# Nanobody variants against a Demequina TfoX/Sxy family protein

Target, a TfoX/Sxy family protein from Demequina: MSTSPETIAYLLEQLEPLEASAKPMFGEYCLYFDDKVVGFVCDDTMLFSPTTASDGLPEAEAYPGSKMYRVVDADLLEDSQRLRDLVTATAALRPARKPRAKRPAKS

Starting nanobody, numbered sequentially along the chain: QLQLVESGGGLVQAGGSMRLSCAASGSISIYIMGWHRQAPGKQRELVAAIFTGSADYDDSVKGRFTISRDNTKNTVYLQMNSLKVEDTAVYYCARGAFEESGVYDYWGQGTQVTVSS

Predicted complex (target, then binder):
């Protein structure tokens, strides 16, 4: 399935004033904060990358065969302060983004 | 260790067509599979990528190139139509995890595509 632009716009509004961003990927979105991948939005559902920050949230695959992600249900989506705290804490625990493979330096 | 082997490259006249294949030694079904190309003196660039049933294309190849895959054969294809001299490059097959935001960890050896005018 896919994620609507309206879902992303609402999610980013709930996260203000955090400077979170979303990158479209294959009809879904990758979510970033503080230059870290914090999760994805798949089939209109926000999913946190698994870290101890989101222990206790329900789990689901992001796509068939994926690892388990931490699900933002409707109640959590409306709790903007908790949502911001989870985004911030998840980013703090996530590794830095990997750079794309670079062309070898000209010899 | 996953291996990716490209085939199908060669010499073709401008305006012609060519189909590249990439055989994987393991499952590709839950991964992003991509075709990249590198012309002499240029940076390697993404040409097309496929994830599940969805594909993305570089603007320079939209409408001319089609990526597809057969998960039962662990094979990815690139159908290239209306080829231009500018498409001349070594074409590489690559695999990456969706969670790595398009970072590819496994690469094939490449296959040369040469488009003559």
């Amino acid at each position: 399935m896919s994620t609507s632009p309206e879902t992303i716009a609402y999610l980013l509004e709930q996260l203000e004033p955090l400077e979170a961003s979303a990158k479209p990927m294959f009809g879904e979105y990758c979510l970033y904060f503080d230059d870290k991948v914090v999760g994805f939005v798949c089939d209109d559902t926000m999913l946190f990358s698994p870290t101890t920050a989101s222990d206790g949230l329900p789990e689901a695959e992001a796509y068939p065969g994926s690892k388990m992600y931490r699900v933002v249900d409707a109640d959590l989506l409306e709790d903007s302060q908790r949502l911001r705290d989870l985004v911030t804490a998840t980013a703090a625990l996530r590794p830095a983004r990997k750079p794309r493979a670079k062309r070898p330096a000209k010899s | 260790q996953l291996q990716l082997v490209e085939s199908g490259g060669g010499l073709v006249q401008a305006g012609g067509s060519m189909r590249l294949s990439c055989a994987a030694s393991g499952s590709i079904s839950i991964y992003i599979m991509g075709w990249h190309r590198q012309a002499p003196g240029k940076q390697r660039e993404l040409v097309a990528a496929i994830f599940t049933g969805s594909a993305d294309y570089d603007d320079s190849v939209k409408g001319r190139f089609t990526i597809s895959r057969d998960n039962t054969k662990n094979t990815v294809y690139l159908q290239m139509n209306s080829l231009k001299v500018e498409d001349t490059a070594v074409y590489y097959c690559a695999r990456g995890a969706f969670e790595e935001s398009g970072v590819y960890d496994y690469w094939g050896q490449g296959t040369q595509v040469t488009v003559s005018s």

All structures and outcomes here were predicted by computation, and none was measured.

Trial 1. The starting nanobody served as the first template, the best design so far. Phe51His changed a CDR2 residue that lay against target Phe26 and Tyr63. The variant was predicted to bind more weakly and was dropped. It could not be placed reliably on the target, but histidine may have been too polar for this aromatic patch.

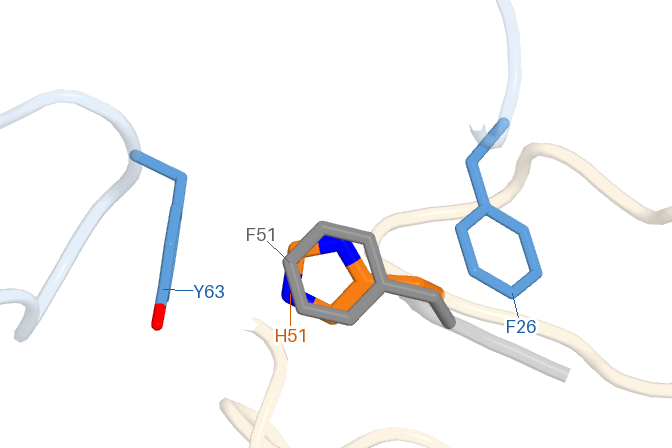
Phe51His near target Phe26 and Tyr63, with the old side chain in gray, the new one in orange and target residues in blue. The close-ups each come from a single predicted structure, whose polar contacts are dashed; a bond that most other predictions lack is treated as absent in the text.

Trial 2. Glu99Ile replaced a CDR3 glutamate that touched target Phe40 and hydrogen-bonded to target Tyr63 and Tyr69. The modelled interaction became much weaker, and the template was kept. The variant's binding position was uncertain. Isoleucine cannot accept hydrogen bonds from tyrosine hydroxyls through its side chain, which plausibly contributed.

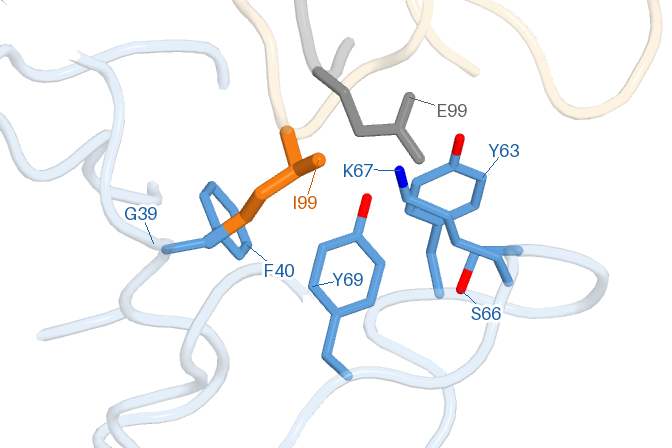
Glu99Ile with target Phe40, Tyr63, Lys67 and Tyr69.

Trial 3. Ser101Pro altered a CDR3 serine that hydrogen-bonded to target Tyr32. The mutation was computed to be favorable and entered the template. Proline rested against target Met25, Cys30 and Phe40. Its nonpolar ring probably suited these strand residues better than a hydroxyl did, and it may also have stiffened the loop.

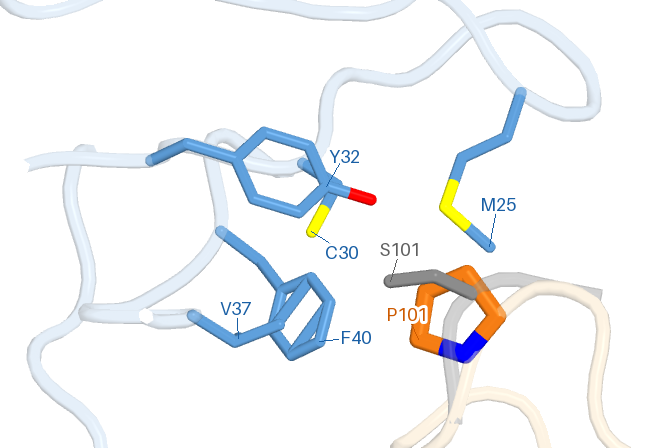
Ser101Pro with target Met25, Cys30, Tyr32 and Phe40.

Trial 4. Ile32Phe enlarged a CDR1 side chain in contact with target Phe26. This variant ranked far lower than the template and was discarded. No dependable complex emerged, so it could only be inferred that the rigid ring was too bulky for the space beside Phe26.

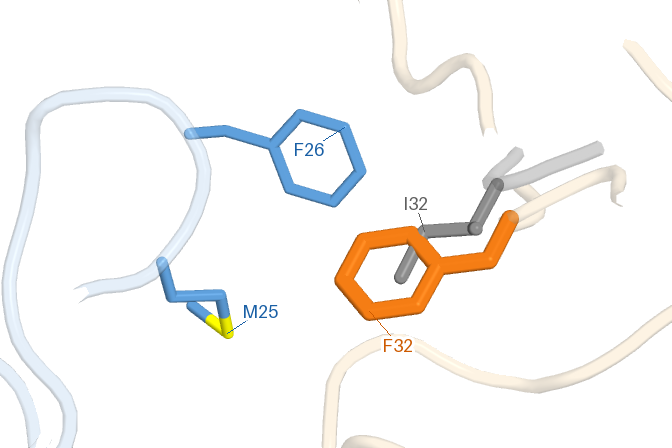
Ile32Phe beside target Met25 and Phe26.

Trial 5. Pro101Ser and Gly102Asp were made together in CDR3. The proline had touched target Met25, Cys30 and Phe40, while the glycine backbone had hydrogen-bonded to the backbone of target Ala101. The predicted effect was negative, and the pair was not kept. The new contacts could not be assigned with confidence. Given trial 3, losing the proline was a likely cost, but the aspartate's own effect was not separated here.

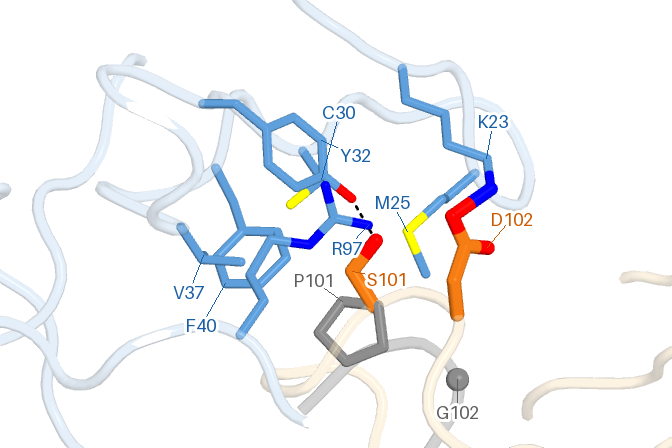
Pro101Ser and Gly102Asp with target Lys23, Met25, Cys30, Tyr32, Phe40 and Arg97.

Trial 6. Ile32Pro put a cyclic residue in place of the binder isoleucine adjoining target Phe26. The variant ranked lower, so isoleucine stayed. Proline still reached Phe26, and binder Phe98 gained a contact with target Ala62. These contacts did not explain the decline, although proline may have fitted less closely or strained the CDR1 backbone.

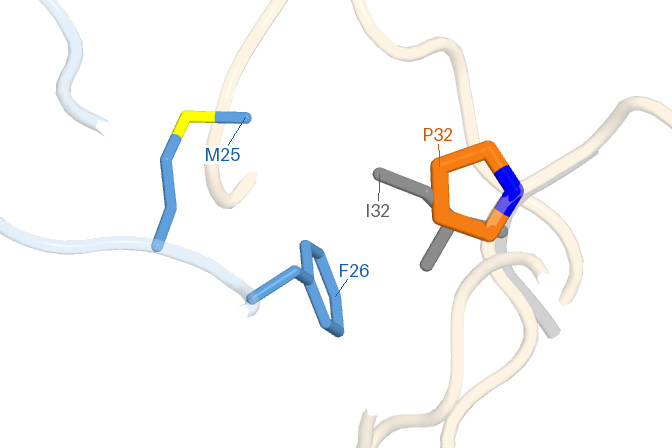
Ile32Pro beside target Met25 and Phe26.

Trial 7. Phe51Asn substituted a small amide for the binder ring that met target Phe26 and Tyr63. Binding was predicted to be much weaker, and the template stood. The model gave no trustworthy arrangement of the two proteins. Together with the histidine result, this suggested that the target's rings needed a sizeable nonpolar partner here.

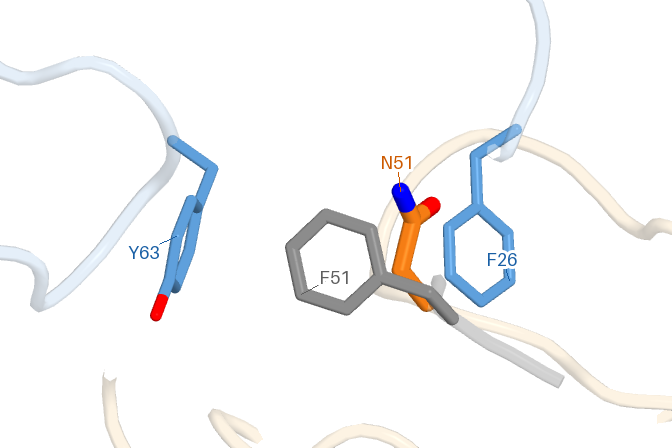
Phe51Asn near target Phe26 and Tyr63.

Trial 8. Ile32Leu exchanged the CDR1 isoleucine on target Phe26 for its isomer. The change was computed to be strongly unfavorable and was rejected. The variant's placement was unresolved, leaving no contacts to explain the loss. Because the two residues match in size and are similarly hydrophobic, shape probably mattered, perhaps through isoleucine's branch next to the backbone.

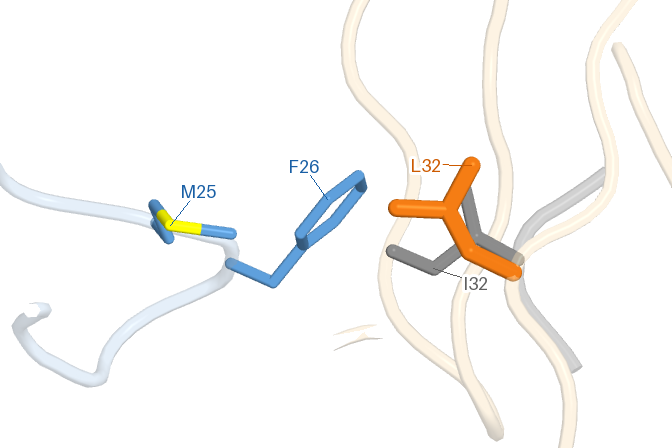
Ile32Leu beside target Met25 and Phe26.

Trial 9. Phe51Met introduced a flexible side chain where the binder's phenylalanine contacted target Phe26 and Tyr63. The modelled interaction was about as strong as before, and the template retained Phe51. Methionine reached the same target residues. Elsewhere, binder Ile30 gained a backbone-mediated hydrogen bond with target Tyr63, and binder Phe98 met target Ala62 and Tyr69. Position 51 thus appeared to need hydrophobic bulk more than an aromatic ring.

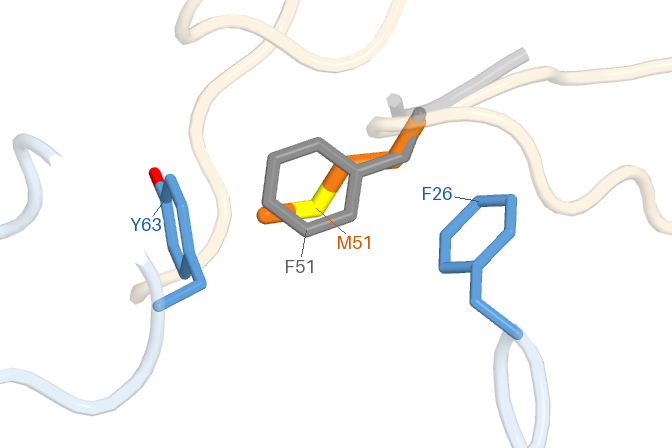
Phe51Met near target Phe26 and Tyr63.

Trial 10. Ile32Met in CDR1 was combined with Ile50Val in CDR2. Ile32 had sat against target Phe26, which Ile50 only grazed. The double mutant was predicted to bind far more weakly and was set aside. Its interface could not be modelled with confidence. The earlier sensitivity of position 32 made methionine a plausible cause, but a cost from valine could not be excluded.

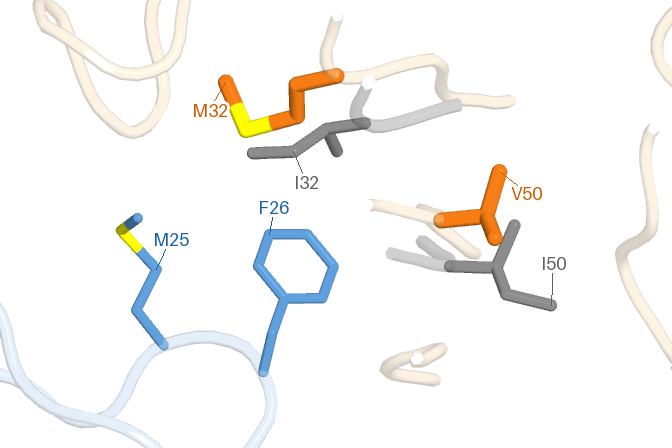
Ile32Met and Ile50Val with target Met25 and Phe26.

Trial 11. Gly102Asp was made alone, at the binder glycine whose backbone bonded to that of target Ala101. The predicted effect was large and positive, and the variant became the template. Aspartate formed salt bridges with target Lys23, Arg97 and Arg100, lay against that last arginine, and hydrogen-bonded to target Tyr32. Binder Glu100 left target Lys98 for a salt bridge with target Arg94, and binder Phe98 gained contact with target Ala62. The carboxylate most likely complemented a cluster of positive charges that glycine could not pair with. The contrast with trial 5 suggested that this benefit depended on binder Pro101, or was outweighed by its loss.

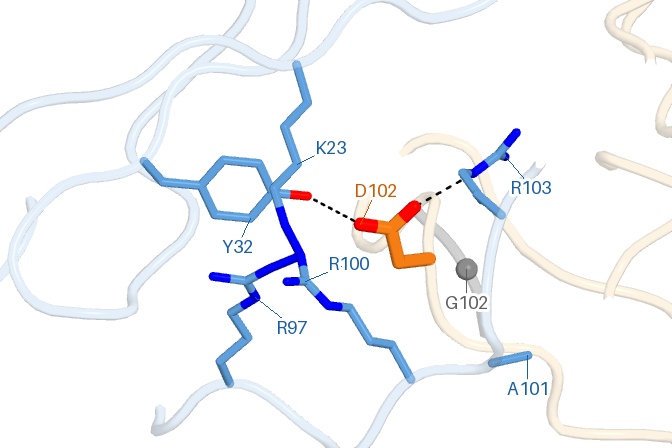
Gly102Asp with target Lys23, Tyr32, Arg97, Arg100 and Ala101.

Trial 12. Ser54Gln lengthened a CDR2 residue that bordered target Phe26. The mutation was computed to be roughly neutral and was not carried forward. Glutamine preserved the contact, and binder Asp102 added close packing with target Lys23. Position 54 seemed to have room for either polar side chain.

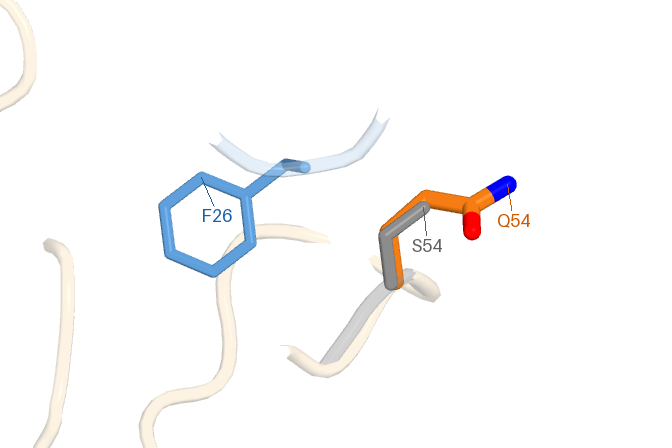
Ser54Gln beside target Phe26.

Trial 13. Glu100Lys reversed the charge of the CDR3 residue that formed a salt bridge with target Arg94. The variant ranked far lower, and glutamate was retained. Lysine found no consistent partner, the nanobody shifted on the target, and binder Asp56 lost its hydrogen bond to the backbone of target Phe26. Repulsion from the nearby target Arg94, Arg97 and Lys98 probably added to the cost of the broken salt bridge.

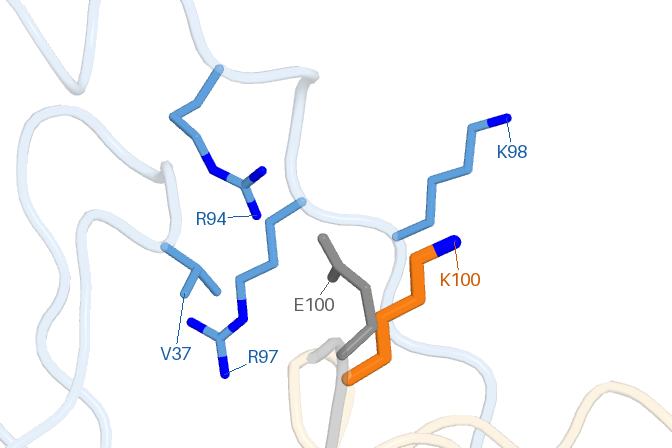
Glu100Lys with target Val37, Arg94, Arg97 and Lys98.

Trial 14. Glu99Asp was paired with Asp102Gly. In this template, binder Glu99 only brushed target Val37, Phe40, Tyr63, Lys67, Tyr69 and Arg94, whereas binder Asp102 engaged target Lys23, Tyr32, Arg97 and Arg100. The modelled interaction weakened sharply, and neither mutation was kept. Asp99 made a salt bridge with target Lys67, but Gly102 held no stable contact, the nanobody moved, and binder Glu100 lost its bridge to target Arg94. Undoing the gain of trial 11 could account for much of the decline, so the effect of shortening residue 99 remained unclear.

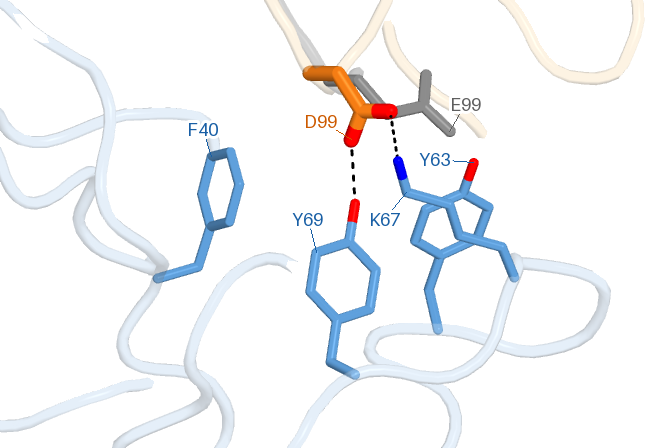
Glu99Asp with target Phe40, Tyr63, Lys67 and Tyr69.

Trial 15. Glu99Ile and Pro101Trp were combined in CDR3. The glutamate had made the light contacts just described, and the proline had fitted against target Met25, Cys30 and Phe40. The pair was computed to be highly unfavorable, leaving the template unchanged. No reliable binding geometry was found. Glu99Ile had already been costly alone in trial 2, and tryptophan may also have crowded the proline's site, though that was not tested separately.

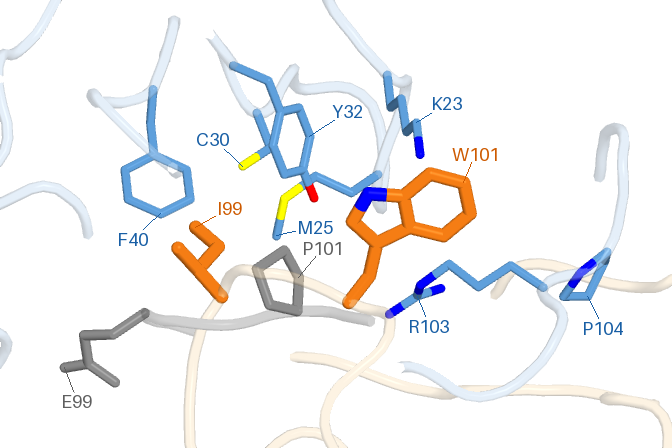
Glu99Ile and Pro101Trp, overlaid on the template's pose, with target Met25, Cys30, Tyr32 and Phe40.

Trial 16. Asp56Phe replaced a CDR2 aspartate that lay against target Phe26 and hydrogen-bonded to its backbone. The variant was predicted to bind much more weakly and was dropped. Phenylalanine made only glancing contact with Phe26, and the nanobody settled differently. Binder Glu99 gained a hydrogen bond to target Tyr69, binder Glu100 traded its bridge with target Arg94 for contact with Lys98, and binder Pro101 lost target Phe40. The backbone hydrogen bond, which a phenyl ring cannot supply, had probably helped to hold the binder in register.

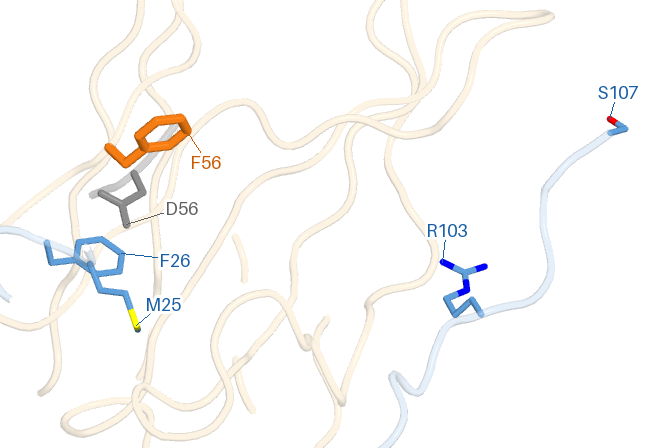
Asp56Phe near target Met25 and Phe26.

Trial 17. Ile30Asn in CDR1 accompanied Thr52Phe in CDR2. Ile30 had skimmed target Tyr63, and Thr52 had lacked a persistent target contact. This variant was predicted to bind more tightly and became the template. Asn30 lightly touched target Tyr63 and Pro64, while Phe52 lay against Tyr63. Added aromatic packing was a reasonable explanation, but neither mutation was tested alone, so the gain belonged to the pair.

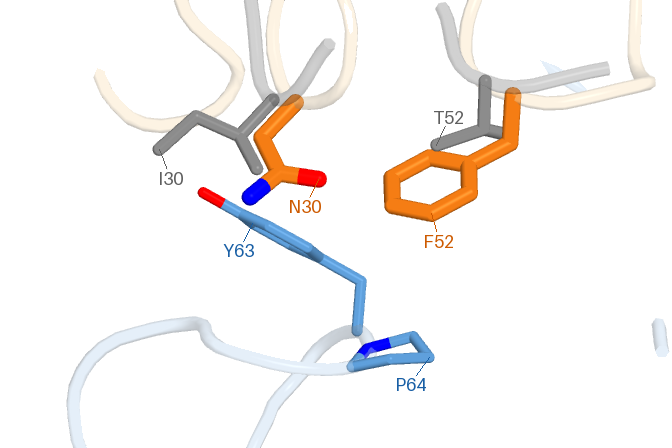
Ile30Asn and Thr52Phe with target Tyr63 and Pro64.

Trial 18. Ile32Phe and Asp102Phe changed the binder isoleucine beside target Phe26 and the aspartate that engaged target Lys23, Tyr32, Arg97 and Arg100. The predicted effect was strongly negative, and the template was retained. The complex was too uncertain for new contacts to be read. Both mutations may have contributed, since Ile32Phe had been unfavorable alone and phenylalanine at 102 offered no charge to the target's basic cluster.

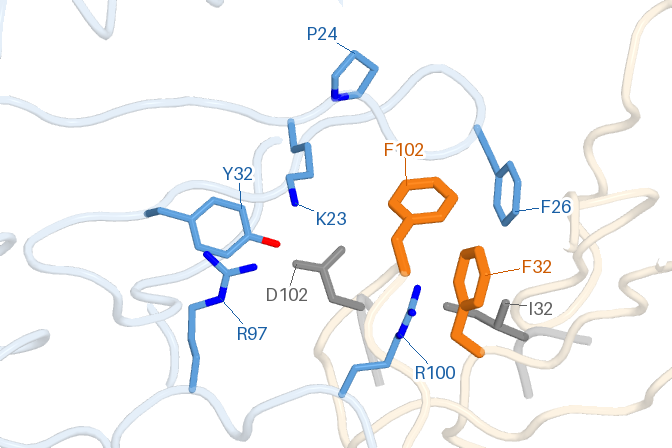
Ile32Phe and Asp102Phe with target Lys23, Phe26, Tyr32, Arg97 and Arg100.

The best design overall came from trial 17 and carried Ile30Asn, Thr52Phe, Ser101Pro and Gly102Asp. It ranked far higher than the starting nanobody, and its interface was predicted with confidence.

Final nanobody: QLQLVESGGGLVQAGGSMRLSCAASGSISNYIMGWHRQAPGKQRELVAAIFFGSADYDDSVKGRFTISRDNTKNTVYLQMNSLKVEDTAVYYCARGAFEEPDVYDYWGQGTQVTVSS

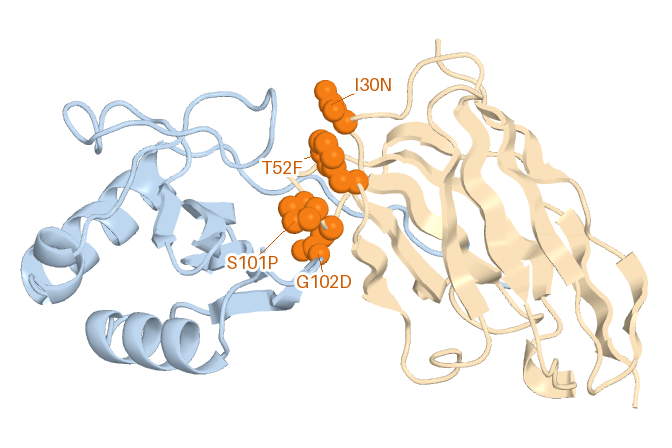
The final complex, with the target in pale blue, the binder in pale orange and side chains that differ from the start as orange spheres.

Around target Phe26 and Tyr63, the predictions favored a closely fitted, largely nonpolar binder surface. This meant isoleucine at position 32 and a large hydrophobic residue, phenylalanine or methionine, at 51, with Asp56 bonding to the target backbone. Phe52 and Asn30 were favored as a pair beside Tyr63, while position 54 accepted serine or glutamine. Binder Ala49 also touched target Phe26, binder Phe98 covered target Met25, Phe40, Ala62 and Tyr63, and binder Val103 met target Lys98, but these positions were never varied.

In CDR3, the predictions favored a proline surrounded by acidic residues. Binder Pro101 suited the nonpolar patch of target Met25, Cys30 and Phe40. Binder Glu99 hydrogen-bonded to target Tyr63, binder Glu100 paired with target Arg94, and binder Asp102 engaged target Lys23, Tyr32, Arg97 and Arg100. The changes to avoid, according to the predictions, were reshaping residue 32, placing a polar residue at 51, replacing Asp56 or Glu99 with a hydrophobic side chain, putting a positive charge at 100, and giving up Pro101 or Asp102.